The target is a protein often found in actinomycetes clustered with signal peptidase and/or RNaseHII, and the binder is a 67-residue minibinder.

Target sequence: MSAEDLENYETDMELQLYREYRDVVGLFTYVVETERRFYLANHVDLQARSADGEVYFDLTLQDAWVWDVYRSARFVKNVRVITFKDVNVEELAKSDDLELLKASDLGNDLGN

Starting binder sequence: SRAAREALERAYEREMRRLLRELRSGENPEEAFIELTRLGRSFERRMRELFGIVFRDDDGNPIYDRQ

Predicted structure:
Amino acid sequence: MSAEDLENYETDMELQLYREYRDVVGLFTYVVETERRFYLANHVDLQARSADGEVYFDLTLQDAWVWDVYRSARFVKNVRVITFKDVNVEELAKSDDLELLKASDLGNDLGN
Amino acid sequence: SRAAREALERAYEREMRRLLRELRSGENPEEAFIELTRLGRSFERRMRELFGIVFRDDDGNPIYDRQ
Repeated sequence: MSAEDLENYETDMELQLYREYRDVVGLFTYVVETERRFYLANHVDLQARSADGEVYFDLTLQDAWVWDVYRSARFVKNVRVITFKDVNVEELAKSDDLELLKASDLGNDLGN
Repeated sequence: SRAAREALERAYEREMRRLLRELRSGENPEEAFIELTRLGRSFERRMRELFGIVFRDDDGNPIYDRQ
């Protein structure tokens, strides 16, 4: 495999992962980020805990999608993450997307 | 060394979180996502090449942390 062939293969993998993300992001309520990766999830339990005067986070996700280039099964039932780094949890802006689609439906069909 | 490894880890975390903010902003989601993916791959490669640290086995499955 030439260096050019390897570079093209890697670019295709990156595009395929983006397309997967784009296609599935609407199925989830939350985006969650840790220091190593991010997740999409429908259920999030985030607990701040203390050990020896240091705060750490105990994160449990249910019904989730894991951002990982090489993982063959990115949909997972449960994920548990323990970290001393910040965990960011955001609710996805679903209502804005729905309002845009509803406005389009009133004036024109999207699939036609 | 440990200091060099930790500097790489901090740089990765900082850039990953920056790109995730760009992704969520919606301005250029495809570009942000592709850059994020390239960052993750580069980080794993550099950790392996510079420090002998691996995050996956030969089948691509995650390896739990070992010292």

Everything here is computed, not measured: the structures are models, and each change in binding reflects how confident a structure prediction model is in the interface it builds for that variant.

In the M16->R, E27->P, T37->N, G40->S mutant, the binder's hold on the target is predicted to be far weaker. In the starting binder, M16 on helix 1 lies against the target's E35, R36 and R37, while T37 on helix 2 touches E14 and V69. G40, also on helix 2, only grazes W67, and E27 sits in a loop without a steady partner. The model finds no reliable pose for the mutant, so its new contacts can't be read. R16 would bring positive charge close to R36 and R37, which may contribute, but four swaps together leave the blame unassigned. The starting binder remains the running best.

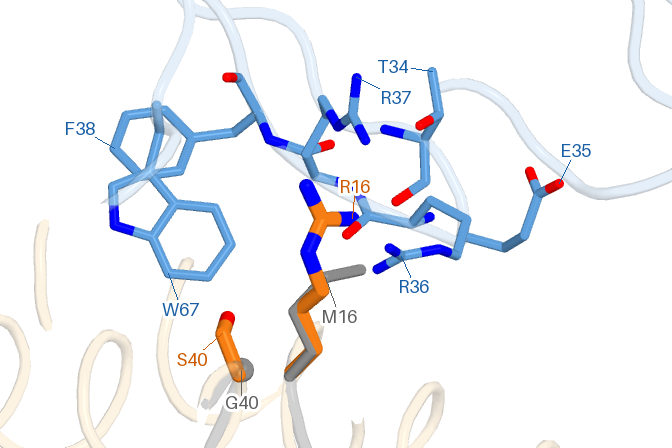
M16->R and G40->S laid onto the earlier pose, with the old side chains gray, the new ones orange and target residues including E35, R36, R37 and W67 blue. Throughout, dashed lines are the polar contacts of just the one model drawn; some don't hold up in repeat predictions, and the text doesn't count them.

Against the running best, Y64->A likely ties on binding. Y64 sits in the C-terminal loop and has no steady contact with the target, and neither does A64. The binder's F43 loses its contact with the target's R36, yet the predicted binding hardly moves. The likely reason is simply that this side chain does no work at the interface. The swap is not carried forward.

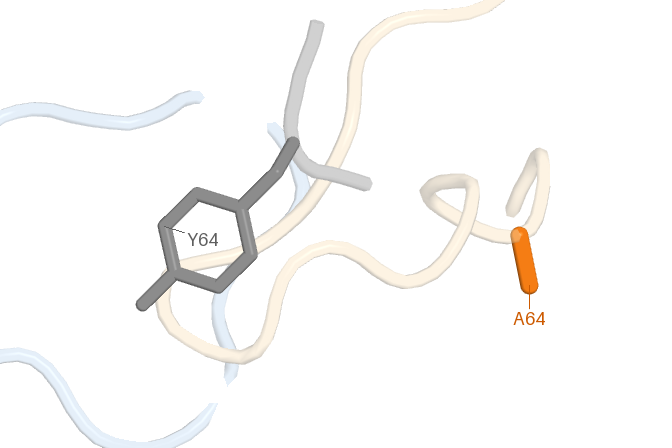
Y64->A, with the old binder laid onto the new pose; no target residue is close enough to be drawn.

I'd call the M16->G, L20->Y, R24->F, F43->A combination a predicted loser for binding the target, and by a large margin. Three of these residues are on helix 1: M16 against E35, R36 and R37; L20 against E33 and F38; and R24 in salt bridges with E33 and E90. F43, on helix 2, rests on R36. No dependable pose emerges for the mutant. Replacing R24 with phenylalanine removes the charge that pairs with two target acids, a plausible part of the loss, though the swaps can't be separated. The running best stands.

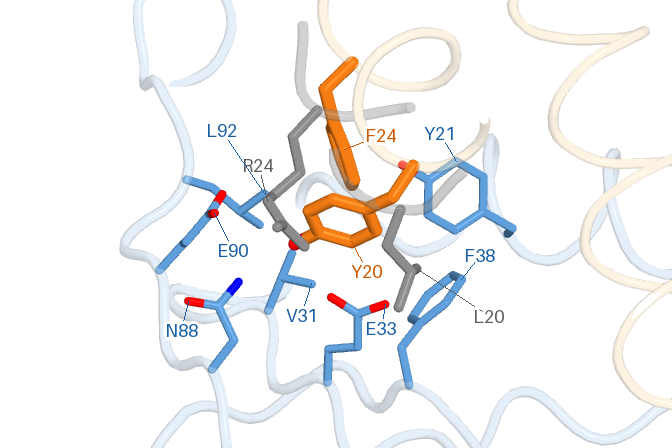
R24->F and L20->Y, with target residues including E33, F38 and E90.

In the E13->L, R17->F, L36->I, P62->D mutant, the binder's hold on the target is predicted to be much weaker. On helix 1, E13 forms a salt bridge with the target's K85, and R17 forms one with E33 while its side chain hydrogen-bonds to the backbone of D86. L36 on helix 2 covers part of W67; P62, in a loop, has no steady contact. The model can't place the mutant with confidence. Two charged partners are lost at once, which probably hurts, but the share of each swap is unknown. Nothing is carried forward.

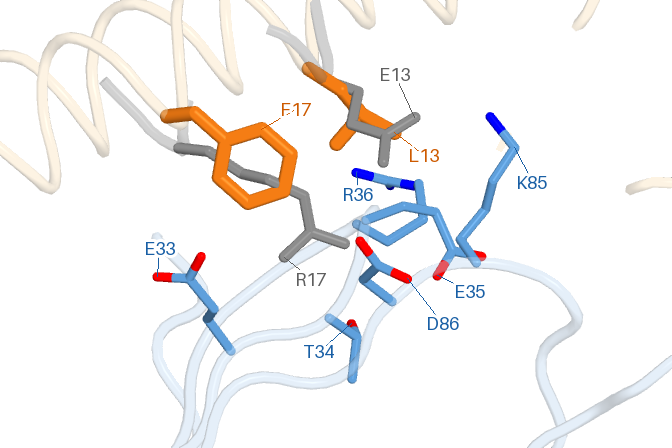
R17->F and E13->L laid onto the earlier pose, with target residues including E33, E35, K85 and D86.

Against the running best, G40->A likely wins on binding. Position 40 is on helix 2, facing the target's W67. Glycine, with no side chain, only grazes that ring; A40 rests properly against it. The added methyl group probably gives the tryptophan a small nonpolar surface to meet. A40 is carried forward.

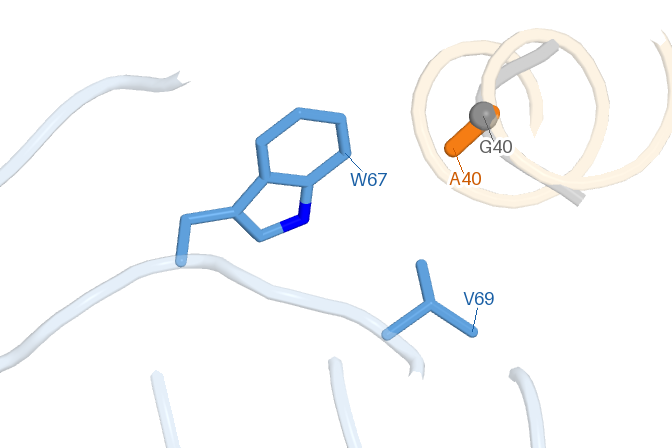
G40->A, with the target's W67 and V69.

I'd call the L20->E, E30->M, A40->D, R66->K combination a loser for binding the target, predicted to be far worse. L20 touches E33 and F38 from helix 1, while E30 and A40 touch Y18 and W67 from helix 2. R66, near the C-terminus, has no steady contact. The mutant yields no trustworthy pose. E20 would put a negative charge beside the target's E33, an unfavorable pairing that may matter, though it can't be singled out among four swaps. The running best keeps A40 and its other residues.

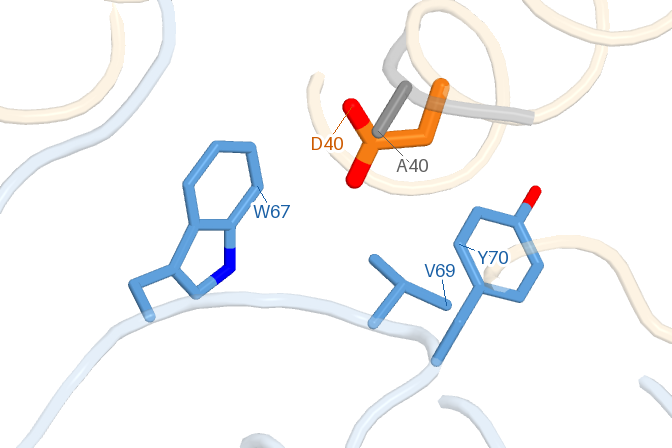
A40->D laid onto the earlier pose, with the target's W67, V69 and Y70.

In the D58->Y mutant, the binder's hold on the target is predicted to be weaker. D58 lies in a loop, where it rests on the target's R71 and its side chain hydrogen-bonds to S72 and to the backbone of S72 and A73. Y58 still covers R71 but makes none of those hydrogen bonds. Small gains elsewhere, R17 against E33 and I34 against L15, don't make up for it. The loss of a compact, hydrogen-bonding acid is the likely reason. D58 stays.

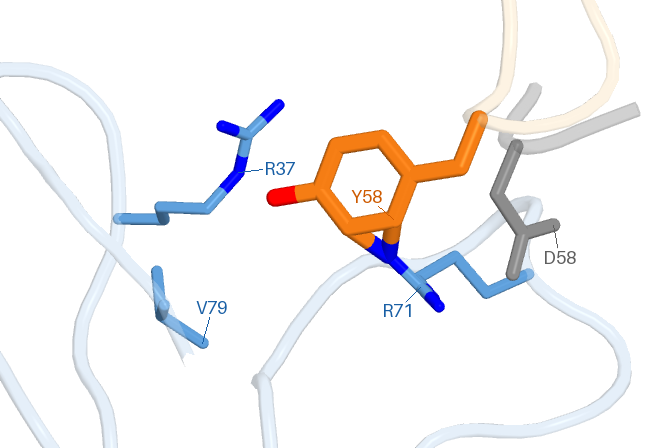
D58->Y, with the old binder laid onto the new pose and the target's R37, R71 and V79.

Against the running best, the R24->N, S25->N, R38->G, R41->H mutant likely loses on binding, and heavily. R24 on helix 1 pairs with the target's E90. On helix 2, R38 forms a salt bridge with E14, and R41 forms them with both E10 and E14. S25 has no steady contact. The model settles on no convincing pose. Three arginines that answer target acids disappear together, so lost charge pairing is a reasonable suspect, without showing which arginine matters most. All four original residues are kept.

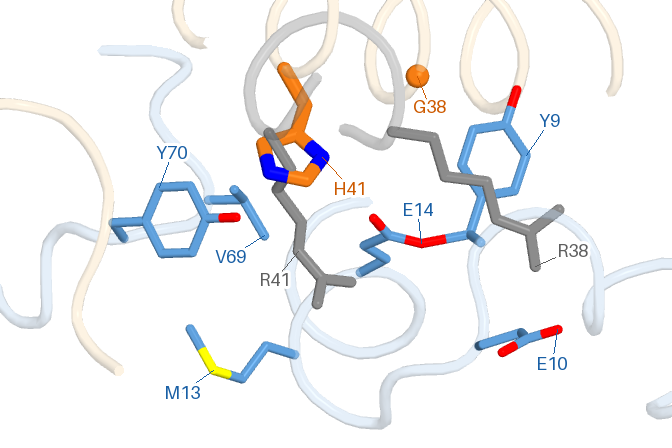
R41->H and R38->G, with target residues including E10, M13, E14 and V69.

I'd call R17->H a loser for binding the target, by prediction. This single swap on helix 1 gives up the salt bridge with E33 and the side chain's hydrogen bond to the backbone of D86. H17 merely brushes E33 and T34. Histidine is shorter than arginine and carries less positive charge, which probably explains the weaker result. R17 stays in the running best.

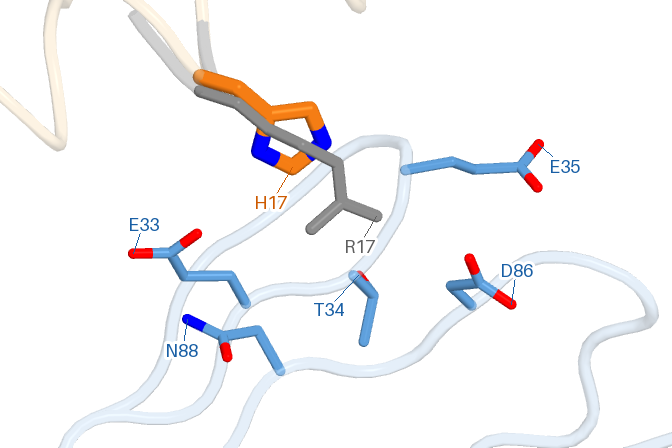
R17->H, with target residues including E33, T34 and D86.

In the E30->M mutant, the binder's hold on the target is predicted to be far weaker. E30 on helix 2 touches the target's Y18. M30 instead meets V31, E33, F38, N88 and E90, but only because the whole binder adopts a different pose. More contacts at one residue don't mean a better interface; the nonpolar methionine may favor this other arrangement at the original one's expense. E30 is retained.

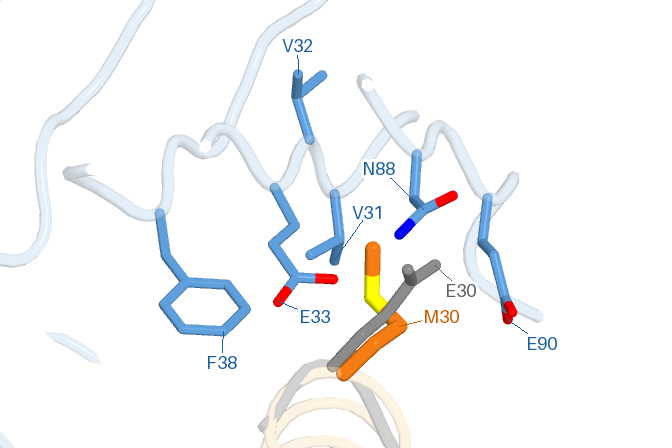
E30->M, with the old binder laid onto the new pose and target residues including V31, E33, F38 and E90.

Against the running best, I63->T likely loses on binding, by a wide margin. I63, in the C-terminal loop, rests on the target's Y70, and T63 has no steady contact. The pose shifts: D58 loses its hydrogen bonds to S72, and R41 its contact with M13, while T37 gains a hydrogen bond to W67. Threonine is smaller and more polar, so it probably serves the aromatic Y70 less well, though that one contact hardly accounts for so large a drop. I63 remains.

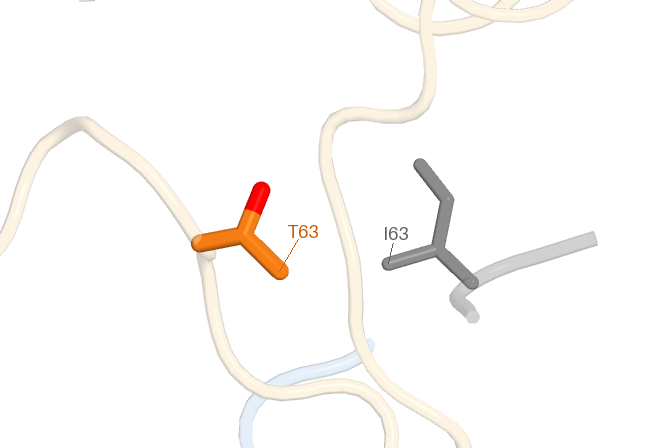
I63->T, with the old binder laid onto the new pose; no target residue is close enough to be drawn.

I'd call R17->M a loser for binding the target, again by prediction. At this helix 1 position, M17 still lies against E33, but the salt bridge with E33 and the hydrogen bond to the backbone of D86 are gone. The binder's E13 also ends up near the target's E35, like charge beside like. Methionine has length but no charge, and the missing charge is the likely cost. The running best keeps R17.

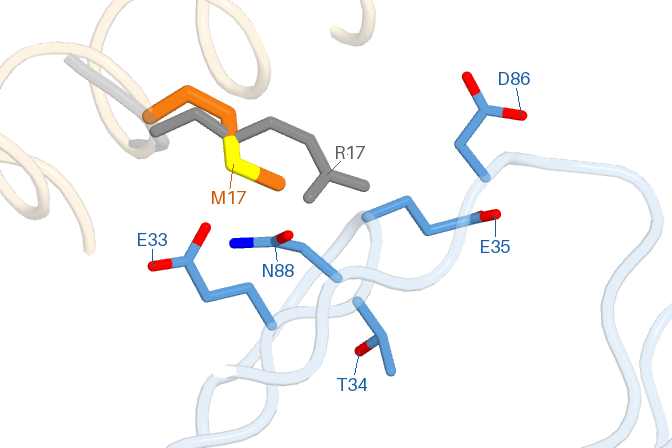
R17->M, with target residues including E33, E35 and D86.

In the Q67->K mutant, the binder's hold on the target is predicted to be essentially unchanged. Q67 is the binder's final residue and has no steady contact. K67 grazes the target's Y9, and R41 loses its contact with M13. A chain end that makes so little contact probably has little to offer either way. Q67 is kept.

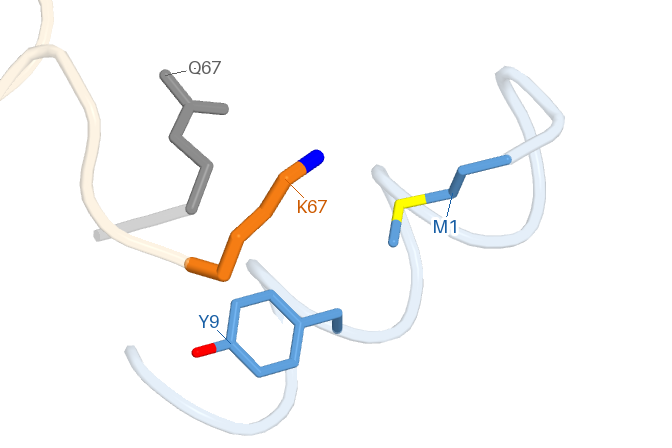
Q67->K, with the old binder laid onto the new pose and the target's M1 and Y9.

Against the running best, L20->F likely wins on binding. From helix 1, L20 touches the target's E33 and F38; F20 keeps both and adds V31. Nearby, R17 now lies against E33 and E35, and L23 reaches F38, while M16 lets go of R37. The broader aromatic ring probably covers more of the nonpolar surface offered by V31 and F38. F20 joins A40 in the running best.

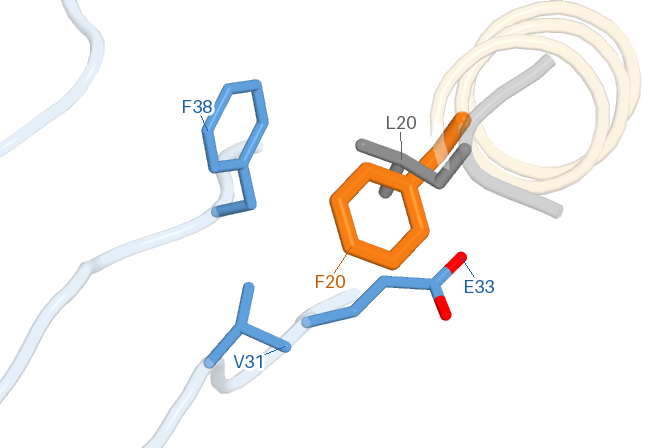
L20->F, with the target's V31, E33 and F38.

I'd call the E9->A, R24->K, F33->M, I63->M combination a loser for binding the target, with a large predicted drop. On helix 1, E9 forms a salt bridge with R36 and R24 one with E90. F33 on helix 2 sits among L17, Y18, Y21 and W67, and I63 touches Y70 from its loop. No reliable pose is found. Replacing F33 removes an aromatic ring from a largely aromatic setting, a possible cause, but four contacting residues change together. The running best is untouched.

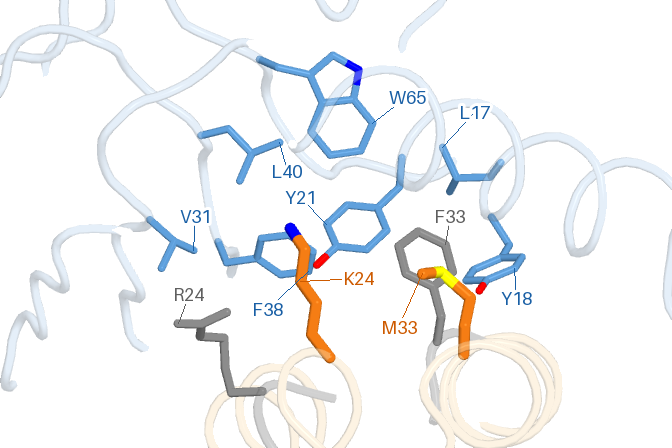
F33->M and R24->K laid onto the earlier pose, with target residues including L17, Y18, Y21 and V31.

In the Y12->E, E13->D, M16->L, I34->A mutant, the binder's hold on the target is predicted to be far weaker. Y12 covers R36 and its side chain hydrogen-bonds to that residue's backbone; E13 pairs with K85; M16 touches E35 and R36. These three are on helix 1, while I34 on helix 2 only skims E14. The model offers no dependable pose. Losing Y12's ring and shortening E13 could both hurt, but the contacts can't divide the blame. None of the swaps is kept.

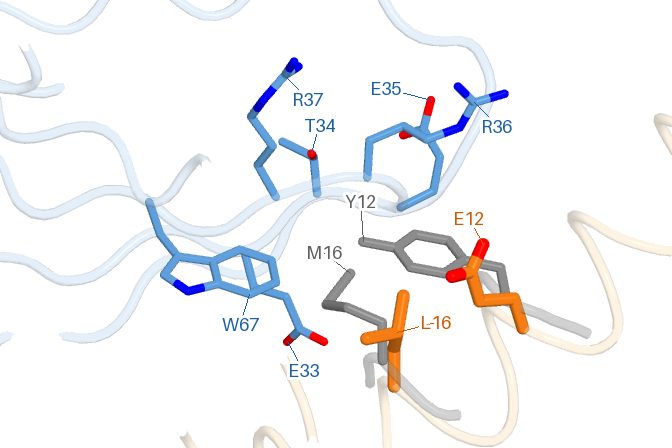
M16->L and Y12->E laid onto the earlier pose, with target residues including E35, R36 and R37.

Against the running best, F33->V likely loses on binding, and by a lot. This is a single swap on helix 2, where F33 lies against the target's L17, Y18, Y21 and W67. With V33 the model no longer finds a confident pose. Valine is nonpolar too, so the likely trouble is its smaller size and missing ring. F33 stays.

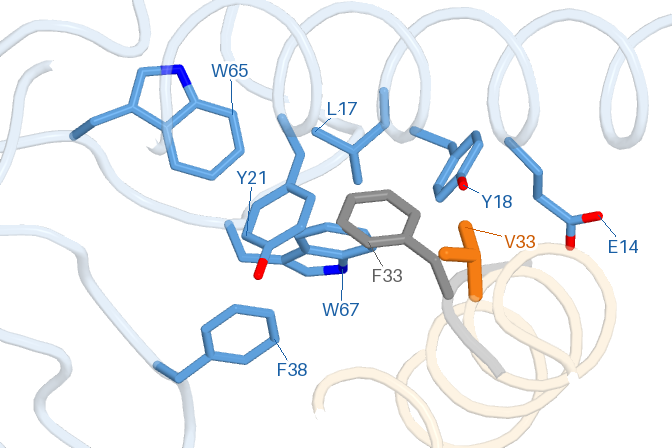
F33->V, with target residues including L17, Y18, Y21 and W67.

I'd call the Y12->F, E13->S, F33->M, E44->R combination a loser for binding the target, predicted to be far worse. Y12 and E13 on helix 1 engage R36 and K85; F33 and E44 on helix 2 touch the L17, Y18, Y21 and W67 cluster and Y70. The pose is again unreliable. F12 would keep the ring but lose the hydroxyl, and S13 would lose the charge that pairs with K85. Either could contribute, as could M33. The running best is unchanged.

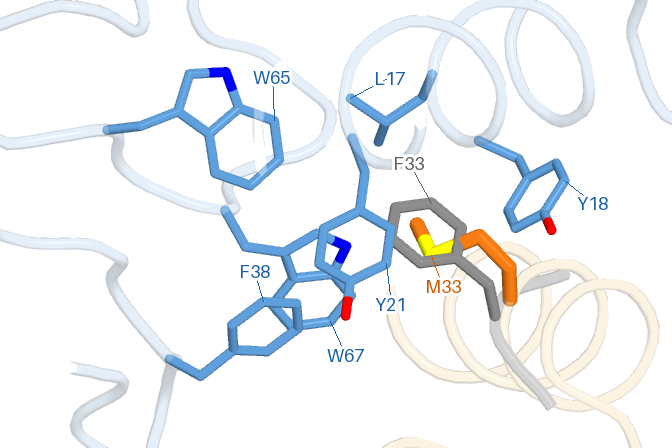
F33->M laid onto the earlier pose, with target residues including L17, Y18, Y21 and W67.

In the M16->F, L39->N, L50->E, F55->L mutant, the binder's hold on the target is predicted to be stronger. M16 on helix 1 touches E35 and R36; F16 reaches E33, E35, R36, R37, F38 and W67. N39 and E50 on helix 2, like the leucines they replace, have no steady contact, and L55 in the loop only skims R36. The pose shifts, so that E13 gains a salt bridge with R36 and F33 meets F38, while R17 gives up its salt bridge with E33. The larger aromatic F16 is a plausible contributor, but the four swaps aren't separated. All four are carried forward.

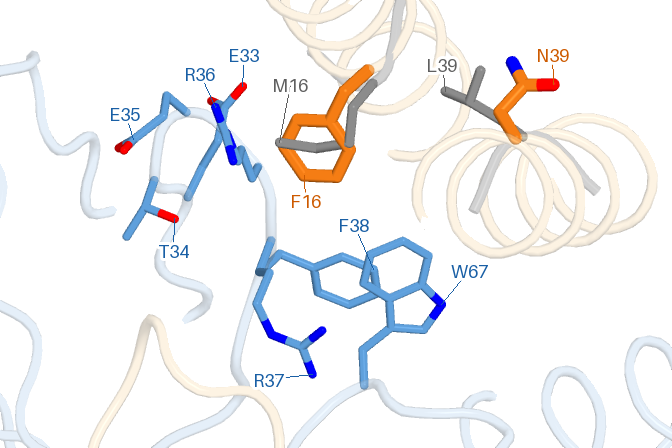
M16->F and L39->N, with target residues including E33, E35, R36, R37, F38 and W67.

That mutant is the overall best, combining G40->A, L20->F, M16->F, L39->N, L50->E and F55->L, and its predicted binding is far better than the starting binder's.

Final binder sequence: SRAAREALERAYEREFRRLFRELRSGENPEEAFIELTRNARSFERRMREEFGIVLRDDDGNPIYDRQ

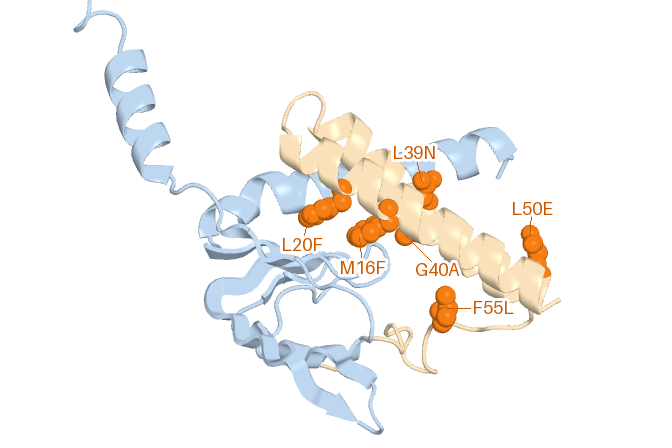
The whole final complex, with the target pale blue, the binder pale orange and the side chains that differ from the start shown as orange spheres.

The predictions favor a binder that sets aromatic side chains against this target's nonpolar patch. Position 33 needs phenylalanine, set among L17, Y18, Y21, F38 and W67: valine alone fails badly, and methionine fails in both combinations that include it. Position 20 favors phenylalanine over leucine, against V31 and F38. Phenylalanine at 16 looks promising but arrives with three other swaps. Position 40 wants something small and nonpolar beside W67: alanine beats glycine, while serine and aspartate appear only in losing combinations.

Around that patch, charge should be matched. R38 and R41 answer the target's E10 and E14, R24 answers E90, and E13 answers K85 and R36; these are sensible to keep, though they were changed only in groups. Arginine at 17 beats histidine and methionine in single swaps, but its salt bridge with E33 is absent from the final pose, so that preference may not carry over. E30 is best left alone, since methionine there sends the binder into another pose.

In the loops, D58 and I63 each lose ground when replaced, although both were tested before the final shift in pose. Positions 64 and 67 tolerate change and promise little gain. What to avoid, then, is shrinking F33, stripping charge from residues that pair with the target, and counting new contacts as progress when the pose itself has moved.